Nanobody mutants against a Bdellovibrionales DUF302 protein

Target, a DUF302 domain-containing protein from a Bdellovibrionales bacterium: MKLLLTLLVAGMFNAPTAWSAAGLVSVASQNDVQRTVDLLKQKAKTFGFEVVLVLDNASKTKDKKHGKLLLLDNPKHEWPLLSKSDTIGVDLPLKVLTFADKEGQVWMTYMDPRSIAARHNVSDSDEAEKLADALSSLTLVAATGKRQN

Starting nanobody (VHH): QVQLVESGGGSVQAGGSLRLSCVASGDTSSIRVYGWFRQAPGKEREGVAALGKRTGITYYADSVKGRFTVSLDNAKNTVYLQMNSLKPEDTALYYCAAAGLTRGPSGGYLLITYWGQGTQVTVSA

In silico complex, binder last:
């Protein structure tokens, strides 16, 4: 009886609530919003992305500060994911939100492609790993502005 | 915390080669991506190459494709930049970078970028 209760508690700690709610990755940018977005657009192709759409006013803040949402298509790694799940298309193409917080710090935020794949029960996805590495590399480049000399 | 230490910079004539090294230490298991950046006098810093730590996939700026190769020795936590057919335009301070995941507020993740101090590459005509 006590062993069964222990297994139930362990199972509950492994419940997907924490993972499904915490799939976001945030990247601090050294650049302002416009420069960050310009670098994302300029460098997207180097990392296998095409910019499909840029939406202004995608961040909703009290002061109506504007965010920009980029939709990034990568058919090479997204088409295999689309073929494995009838529902994963709700989370593709990938999206990067760029915004300034109340302290003026600029962020890029995106849903981790690994979390996207897991949400749609696409296990062992090399394609999600490749998309995650490409996003991490692109956002690293876009976050990097002038280094203090 | 991740520390990055570059080495291998120096002076070379056009057409020559150099190999840069970057040793990562600390919480290296958190690293997702290594990158090389450069900054020439009077220019903005630019990305030169990147490498996904898990996938091994490499990315290059158009200006260095075919001449530069980034690689990783995971056992040594060392990333390399092999620079061949060097041109005077490659003269710059070269930086190693690493981007690693850490736990952020509200249950999300932060991708934190760590930087080396830079190593000078000078290519004379």
């Amino acid at each position: 009886m006590k062993l069964l209760l222990t297994l139930l508690v362990a199972g509950m700690f492994n419940a997907p609530t924490a993972w499904s709610a915490a799939g976001l990755v945030s990247v601090a940018s050294q650049n302002d919003v416009q420069r960050t977005v310009d670098l994302l657009k300029q460098k997207a192709k180097t990392f296998g992305f095409e910019v499909v759409l840029v939406l202004d006013n995608a961040s909703k803040t009290k002061d109506k500060k504007h965010g920009k949402l980029l939709l990034l298509d990568n058919p090479k790694h997204e088409w295999p994911l689309l073929s494995k799940s009838d529902t994963i298309g709700v989370d593709l193409p990938l999206k990067v939100l760029t915004f300034a917080d109340k302290e003026g710090q600029v962020w890029m935020t995106y849903m981790d492609p690994r979390s996207i794949a897991a949400r749609h029960n696409v296990s062992d996805s090399d394609e999600a790993e490749k998309l995650a590495d490409a996003l991490s590399s692109l956002t690293l480049v876009a976050a990097t502005g002038k280094r203090q000399n | 915390q991740v520390q990055l230490v570059e080495s291998g910079g120096g002076s070379v004539q056009a057409g020559g080669s150099l190999r840069l090294s970057c040793v990562a230490s600390g919480d290296t298991s958190s690293i997702r991506v290594y990158g090389w950046f450069r900054q020439a006098p009077g220019k903005e810093r630019e990305g030169v190459a990147a490498l996904g730590k898990r996938t091994g996939i490499t990315y290059y700026a158009d200006s260095v494709k075919g001449r530069f190769t980034v690689s990783l020795d995971n056992a040594k936590n060392t990333v390399y930049l092999q620079m061949n057919s060097l041109k005077p335009e490659d003269t710059a301070l070269y930086y190693c970078a690493a981007a690693g995941l850490t736990r952020g507020p509200s249950g999300g993740y932060l991708l934190i970028t760590y930087w080396g101090q830079g190593t000078q590459v000078t290519v004379s005509a």

In the starting model, binder CDR1 and CDR2 meet the target helix that runs through E129, D133 and S137. CDR3 pairs with the target strand at L24 to S26, and the framework covers target L140, V141 and T144. All structures and binding outcomes here come from computation, and none is measured. Numbering is sequential along each chain, with no antibody scheme. Mutations are always in the binder, and each mutant is made from and compared with the reference, the best design so far.

1. If R103F and L111N are made in CDR3, the binder is predicted to bind worse. Position 103 has no stable target contact with either side chain. N111 keeps the backbone hydrogen bond to target S26 and the contact with V27, but loses leucine's contact with target S136. A polar amide may be a poor substitute beside the greasy V27.

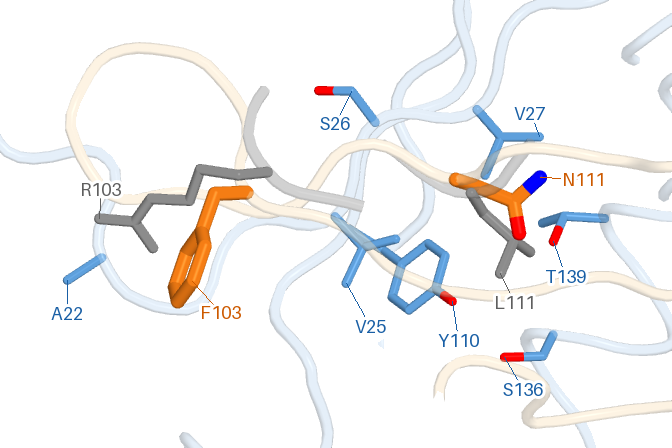
L111N and R103F near target S26, V27 and S136, with old side chains gray, new ones orange and target residues blue. Here and below, any dashes link polar atoms that lie close in one sampled model; a bond that most other predictions lack is treated as absent in the text.

2. With G52L in CDR2 and G108R in CDR3, engagement with the target likely fades sharply. In the reference, G52 just brushes target D133, and G108 brushes target A22 and L24. The mutant cannot be placed reliably, so its contacts are unknown. Either glycine may sit where a large side chain has no room.

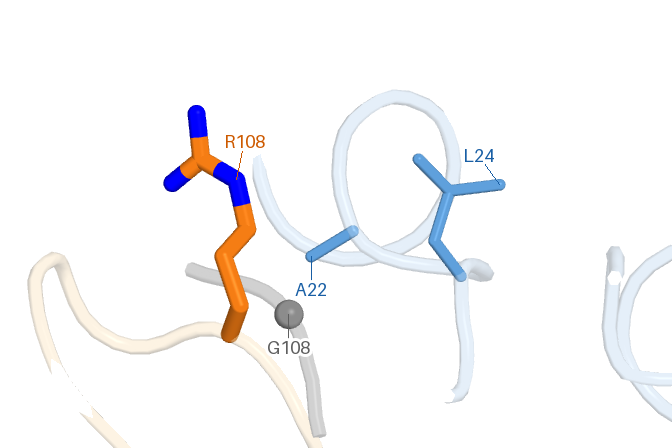
G108R laid onto the reference pose, beside target A22 and L24.

3. Swapped into the reference, Y59N in CDR2 and G107T in CDR3 impair predicted binding. The Y59 ring lies against target T46, F47, A134 and S137. Asparagine keeps F47 and hydrogen-bonds to the T46 backbone, but no longer reaches the other residues. Binder T55 also loses its backbone bond to target D133, while T107 only grazes target A21 and A22. The lost ring surface is a plausible cause.

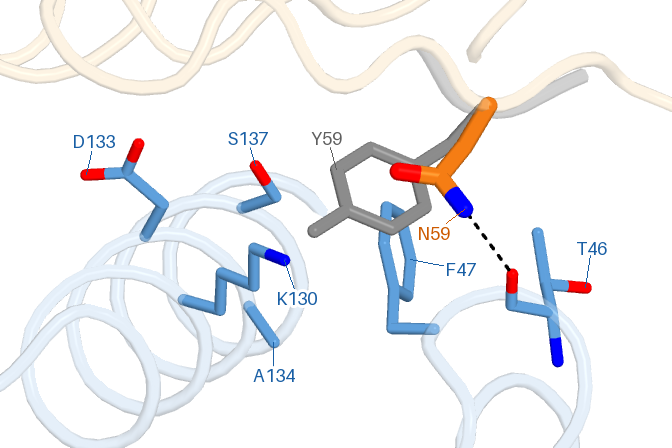
Y59N with target T46, F47, A134 and S137.

4. The A50S, I57V mutant, changed in CDR2, is predicted to bind better. A50 hardly meets target F47 and S137, whereas serine's hydroxyl forms a hydrogen bond to S137. V57 rests against target K130 as isoleucine did. Binder V33 gains target D133, although T55 loses its backbone bond to D133 and Y59 lets go of target T46 and S137. The new hydrogen bond is the likeliest gain, but it is not tested alone. This mutant becomes the reference.

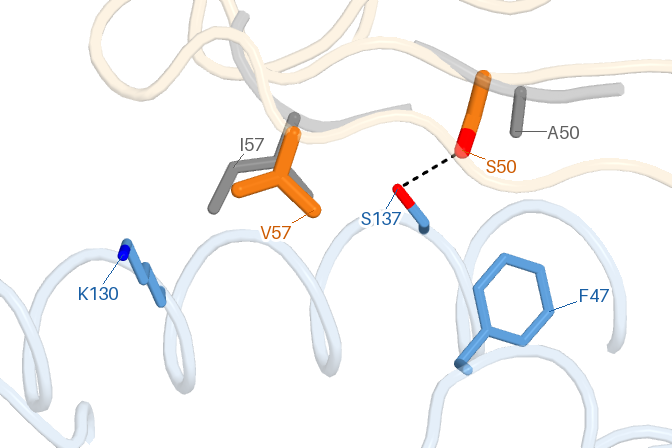
A50S and I57V with target F47, K130 and S137.

5. For S50G in CDR2 with Y109V and L111I in CDR3, predicted affinity declines steeply. Glycine cannot make the bond to target S137. V109 preserves the backbone pairing with target L24 and S26 and the contact with V25. I111 stays on the target strand but trades S136 for V25, and the whole pose shifts. Weakening both of these links to the helix may explain the movement.

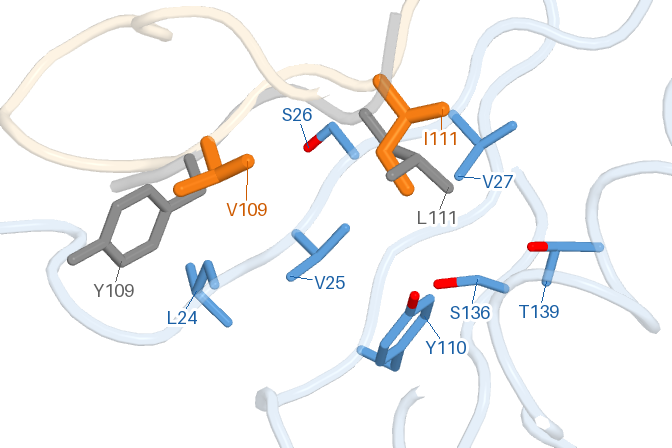
L111I and Y109V with target L24, V25, S26, V27 and S136.

6. If R32H in CDR1 and G107V in CDR3 are made, the binder is expected to bind worse. In the reference, R32 lies against target A132 and S136 and forms a salt bridge with D112, but also sits near the like charge of target R114. Histidine gives up the bridge and hydrogen-bonds to target D133, S136 and the A132 backbone. V107 only skims target A21. These contacts do not clearly explain the decline, which could come from either mutation.

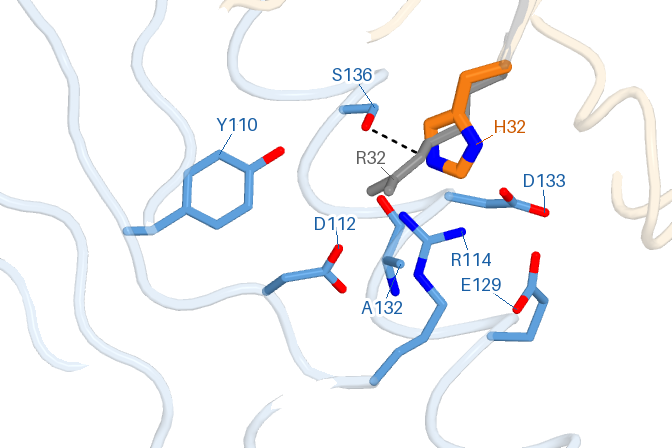
R32H with target D112, R114, A132, D133 and S136.

7. With G52K in CDR2 and S106Q in CDR3, engagement likely weakens greatly. In the reference, G52 and S106 make only glancing contact with target D133 and W19, respectively. Lysine might seem a good partner for D133, but no dependable binding mode emerges. As in mutant 2, crowding at position 52 is a possible reason.

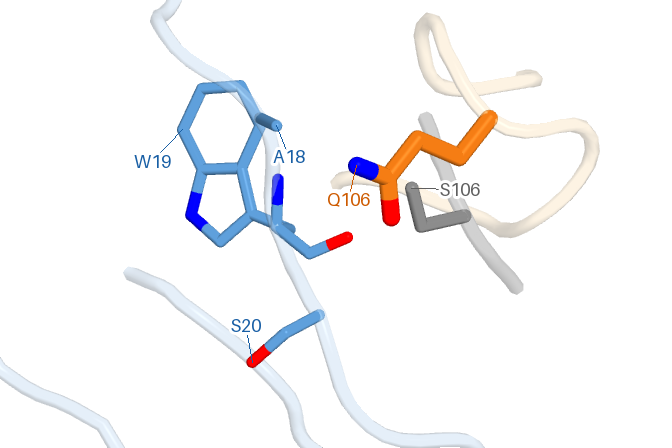
S106Q laid onto the reference pose, beside target A18, W19 and S20.

8. Introduced into the reference, S50A in CDR2 and L110N in CDR3 reduce predicted binding. Restoring alanine removes the hydrogen bond to target S137. Binder Y59 regains target T46 and S137, and V33 loses target D133, undoing shifts seen in mutant 4. L110 sits against target W107, which asparagine scarcely reaches. Both the missing hydroxyl and the loss of nonpolar cover for the tryptophan could contribute.

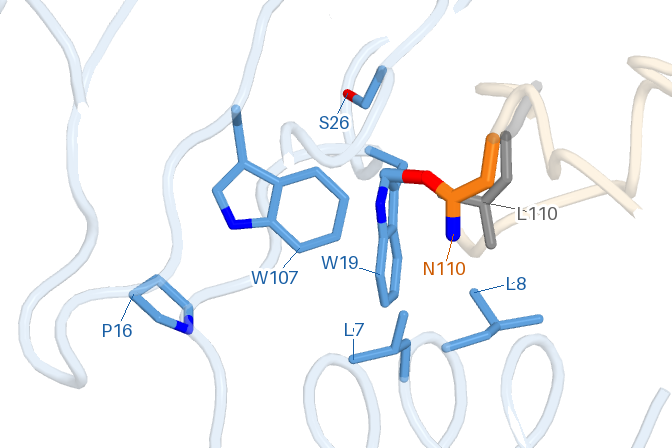
L110N with target S26 and W107.

9. The mutant with T55H and Y59F in CDR2 and L101W in CDR3 is predicted to bind far worse. H55 loses threonine's hydrogen bond to target D133 and contact with K130, lying instead against D126 and E129. F59 keeps target F47 and A134 and adds T46. W101 spreads from target V25 to Y110, D112, R114 and A132, and hydrogen-bonds to S136. Binder R32 switches its salt bridge from target D112 to D133, and L111 loses target S136. The tryptophan may be crowding its neighbours, offsetting its added contacts.

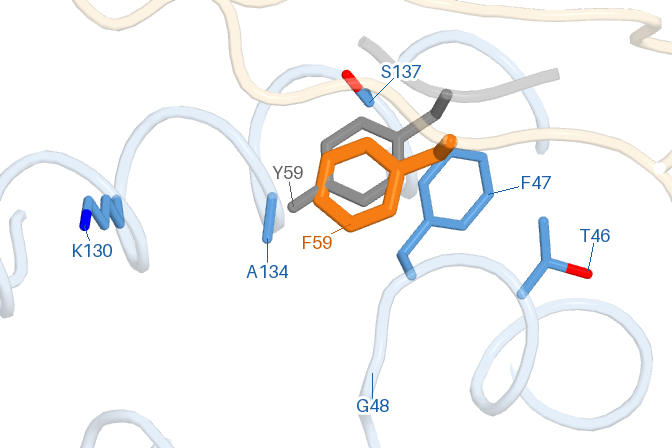
Y59F with target T46, F47 and A134.

10. For V33F in CDR1 with T113Y in CDR3, computed affinity declines. V33 meets target D133 and S136, while phenylalanine lies further along the helix, at S136, S137 and L140. Y113 keeps target L140, adds T144 and hydrogen-bonds to the A28 backbone. Binder L110 gains target S26, but R32 loses its bridge to target D112. The rings may be too bulky here, though the contacts leave the cause open.

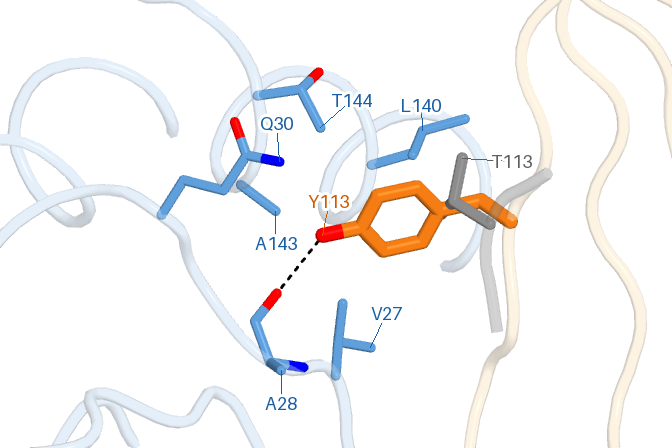
T113Y with target A28, L140 and T144.

11. If R32S is made in CDR1 along with Y109L and T113V in CDR3, the model has the binder binding worse. Serine loses the bridge to target D112 and is only in slight contact with D133 and S136. L109 and V113 keep their predecessors' contacts with the target strand and L140. The likeliest cost is that serine is too short to fill the space at position 32.

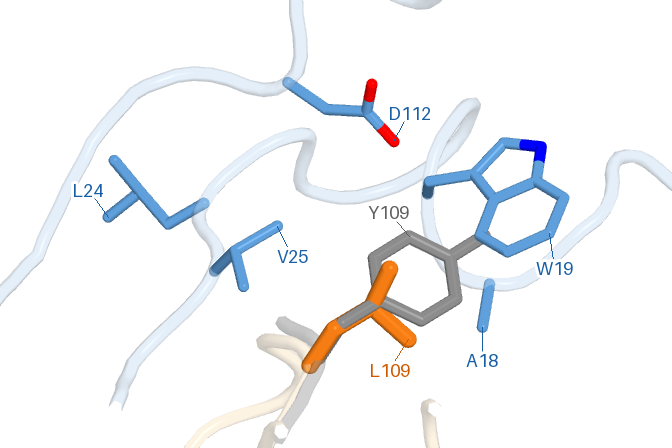
Y109L with target L24 and V25.

12. With R32Q in CDR1 and Y109Q in CDR3, engagement likely intensifies. Glutamine at 32 still lies against target A132 and S136. It gives up the D112 bridge but hydrogen-bonds to target R114, D133, S136 and the A132 backbone. A long neutral amide plausibly suits this patch of mixed charge, turning the repulsion from R114 into a bond. Q109 loses target V25 but retains the backbone pairing with L24 and S26. Both mutations pass into the new reference.

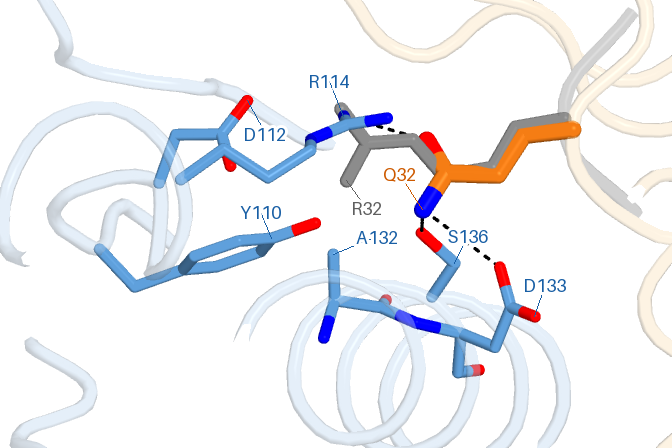
R32Q with target D112, R114, A132, D133 and S136.

13. Placed in the reference, Y59R in CDR2 and L101F in CDR3 severely impair predicted binding. R59 still meets target F47 and A134, and F101 still meets target V25. The visible damage is at binder Q32, which loses its hold on target A132 and its bond to D133. A ring at 101 may disturb position 32, as suspected in mutant 9, or arginine's charge may be unwelcome on the nonpolar patch.

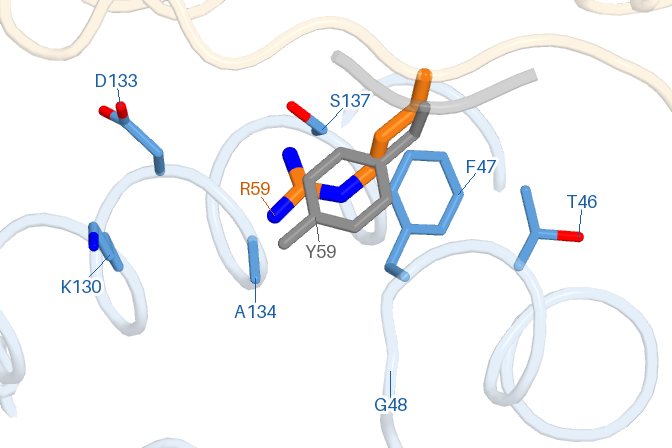
Y59R with target F47, K130 and A134.

14. The mutant with G52E in CDR2 and L111I in CDR3 is expected to bind much worse. It has no trustworthy pose to compare with L111's contacts at target S26, V27 and S136. Glutamate would bring a negative charge near target D133. However, nonpolar and positive replacements for G52 accompany the same result, so size is the simpler inference. L111I, also present in mutant 5, may add to the loss.

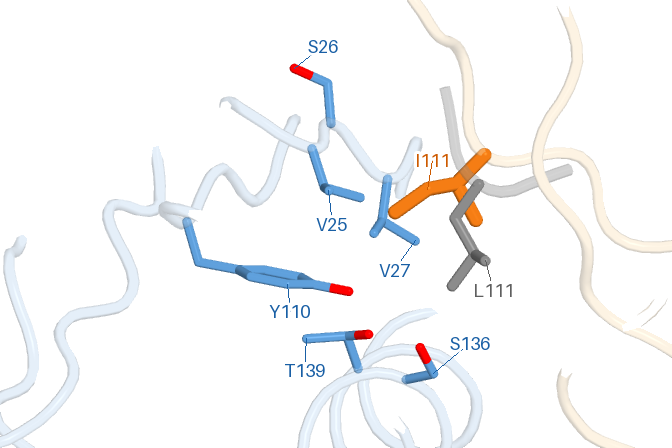
L111I laid onto the reference pose, beside target S26, V27 and S136.

15. For V57W in CDR2 with L111Y in CDR3, predicted affinity falls a long way. W57 keeps target K130 and adds H77. Y111 keeps leucine's contacts, adds target V25 and hydrogen-bonds to the S136 backbone. Binder R54 settles against target E129, while Q32 eases off target A132. The contacts do not account for so large a drop, though strain from the bulky rings is possible.

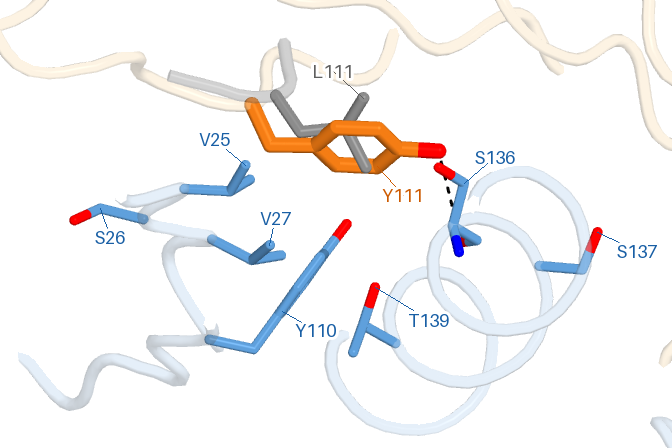
L111Y with target V25, S26, V27 and S136.

16. If K53R in CDR2 and S106N and T113I in CDR3 are made, the binder is predicted to bind better. Position 53 has no lasting target contact before or after. S106 only brushes target S20 and A21, whereas N106 forms a backbone-to-backbone hydrogen bond with A21. I113 offers target L140 a more hydrophobic partner than threonine. In the framework, R45 gains a backbone bond to target K146 and Y95 meets target Q148, although Q32 loses its bonds to target A132 and S136. The gain cannot be assigned to one mutation, and all three enter the reference.

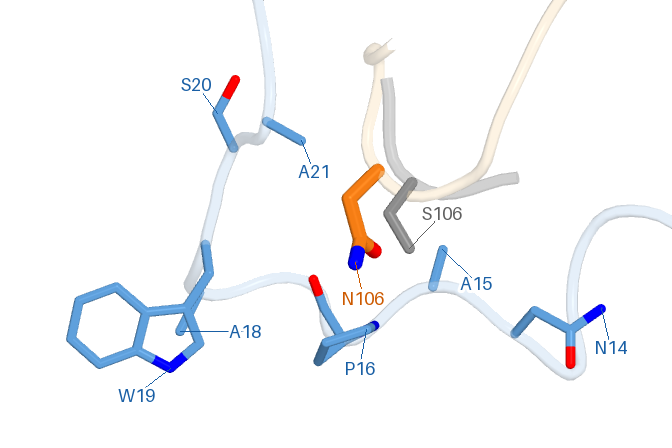
S106N with target W19, S20 and A21.

17. With R54N in CDR2 and L111M in CDR3, engagement likely fades. Neutral, shorter N54 loses the salt bridge to target E129 and finds no replacement. M111 keeps leucine's contacts and adds target V25. Binder T55 moves against target D133, but Q32 loses its bond to D133 and its close fit with A132 and S136. Either the missing bridge or the loosened Q32 could be responsible. The reference is unchanged.

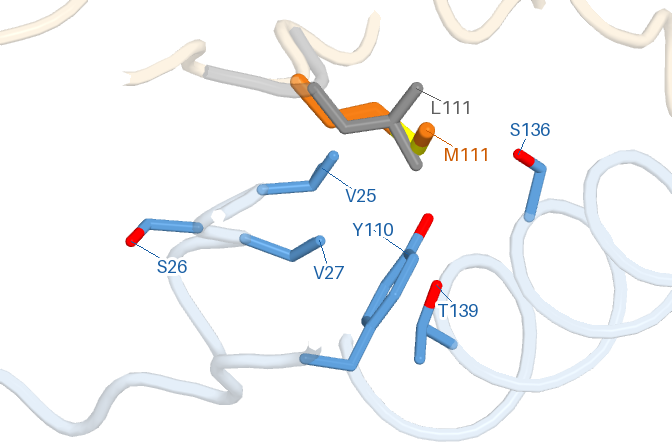
L111M with target V25, S26, V27 and S136.

The best design is mutant 16, which carries R32Q, A50S, K53R, I57V, S106N, Y109Q and T113I. It is predicted to bind far better than the start, and its interface is modelled with confidence.

Final sequence: QVQLVESGGGSVQAGGSLRLSCVASGDTSSIQVYGWFRQAPGKEREGVASLGRRTGVTYYADSVKGRFTVSLDNAKNTVYLQMNSLKPEDTALYYCAAAGLTRGPNGGQLLIIYWGQGTQVTVSA

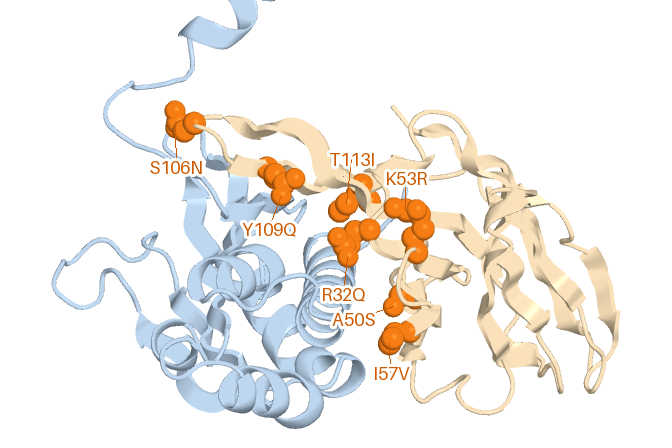
The final complex, with the target pale blue, the binder pale orange and side chains that differ from the start as orange spheres.

Since every mutant combines mutations, preferences at single positions are inferences. Along the target helix, the predictions favor well-placed polar groups: a long neutral amide at binder 32 for target R114 and D133, a small hydroxyl at 50 for S137, arginine at 54 for E129 and threonine at 55 for D133. They also favor compact valines at binder 33 and 57, and tyrosine at 59 over target F47 and A134.

In CDR3, the predictions favor backbone pairing from binder 106, 109 and 111 to target A21, L24 and S26, with a range of side chains preserving the pairing at 109. Medium aliphatic residues suit the nonpolar surfaces: leucine at binder 101, 110 and 111 for target V25, W107 and V27, and isoleucine at 113 for L140. Framework F37 and W115 cover the end of the target helix, and E44 pairs with target R35, though none of these is varied.

The predictions argue against replacing binder G52, G107, G108 or L111, and against large rings at 33, 57, 101 or 113, even where these add contacts.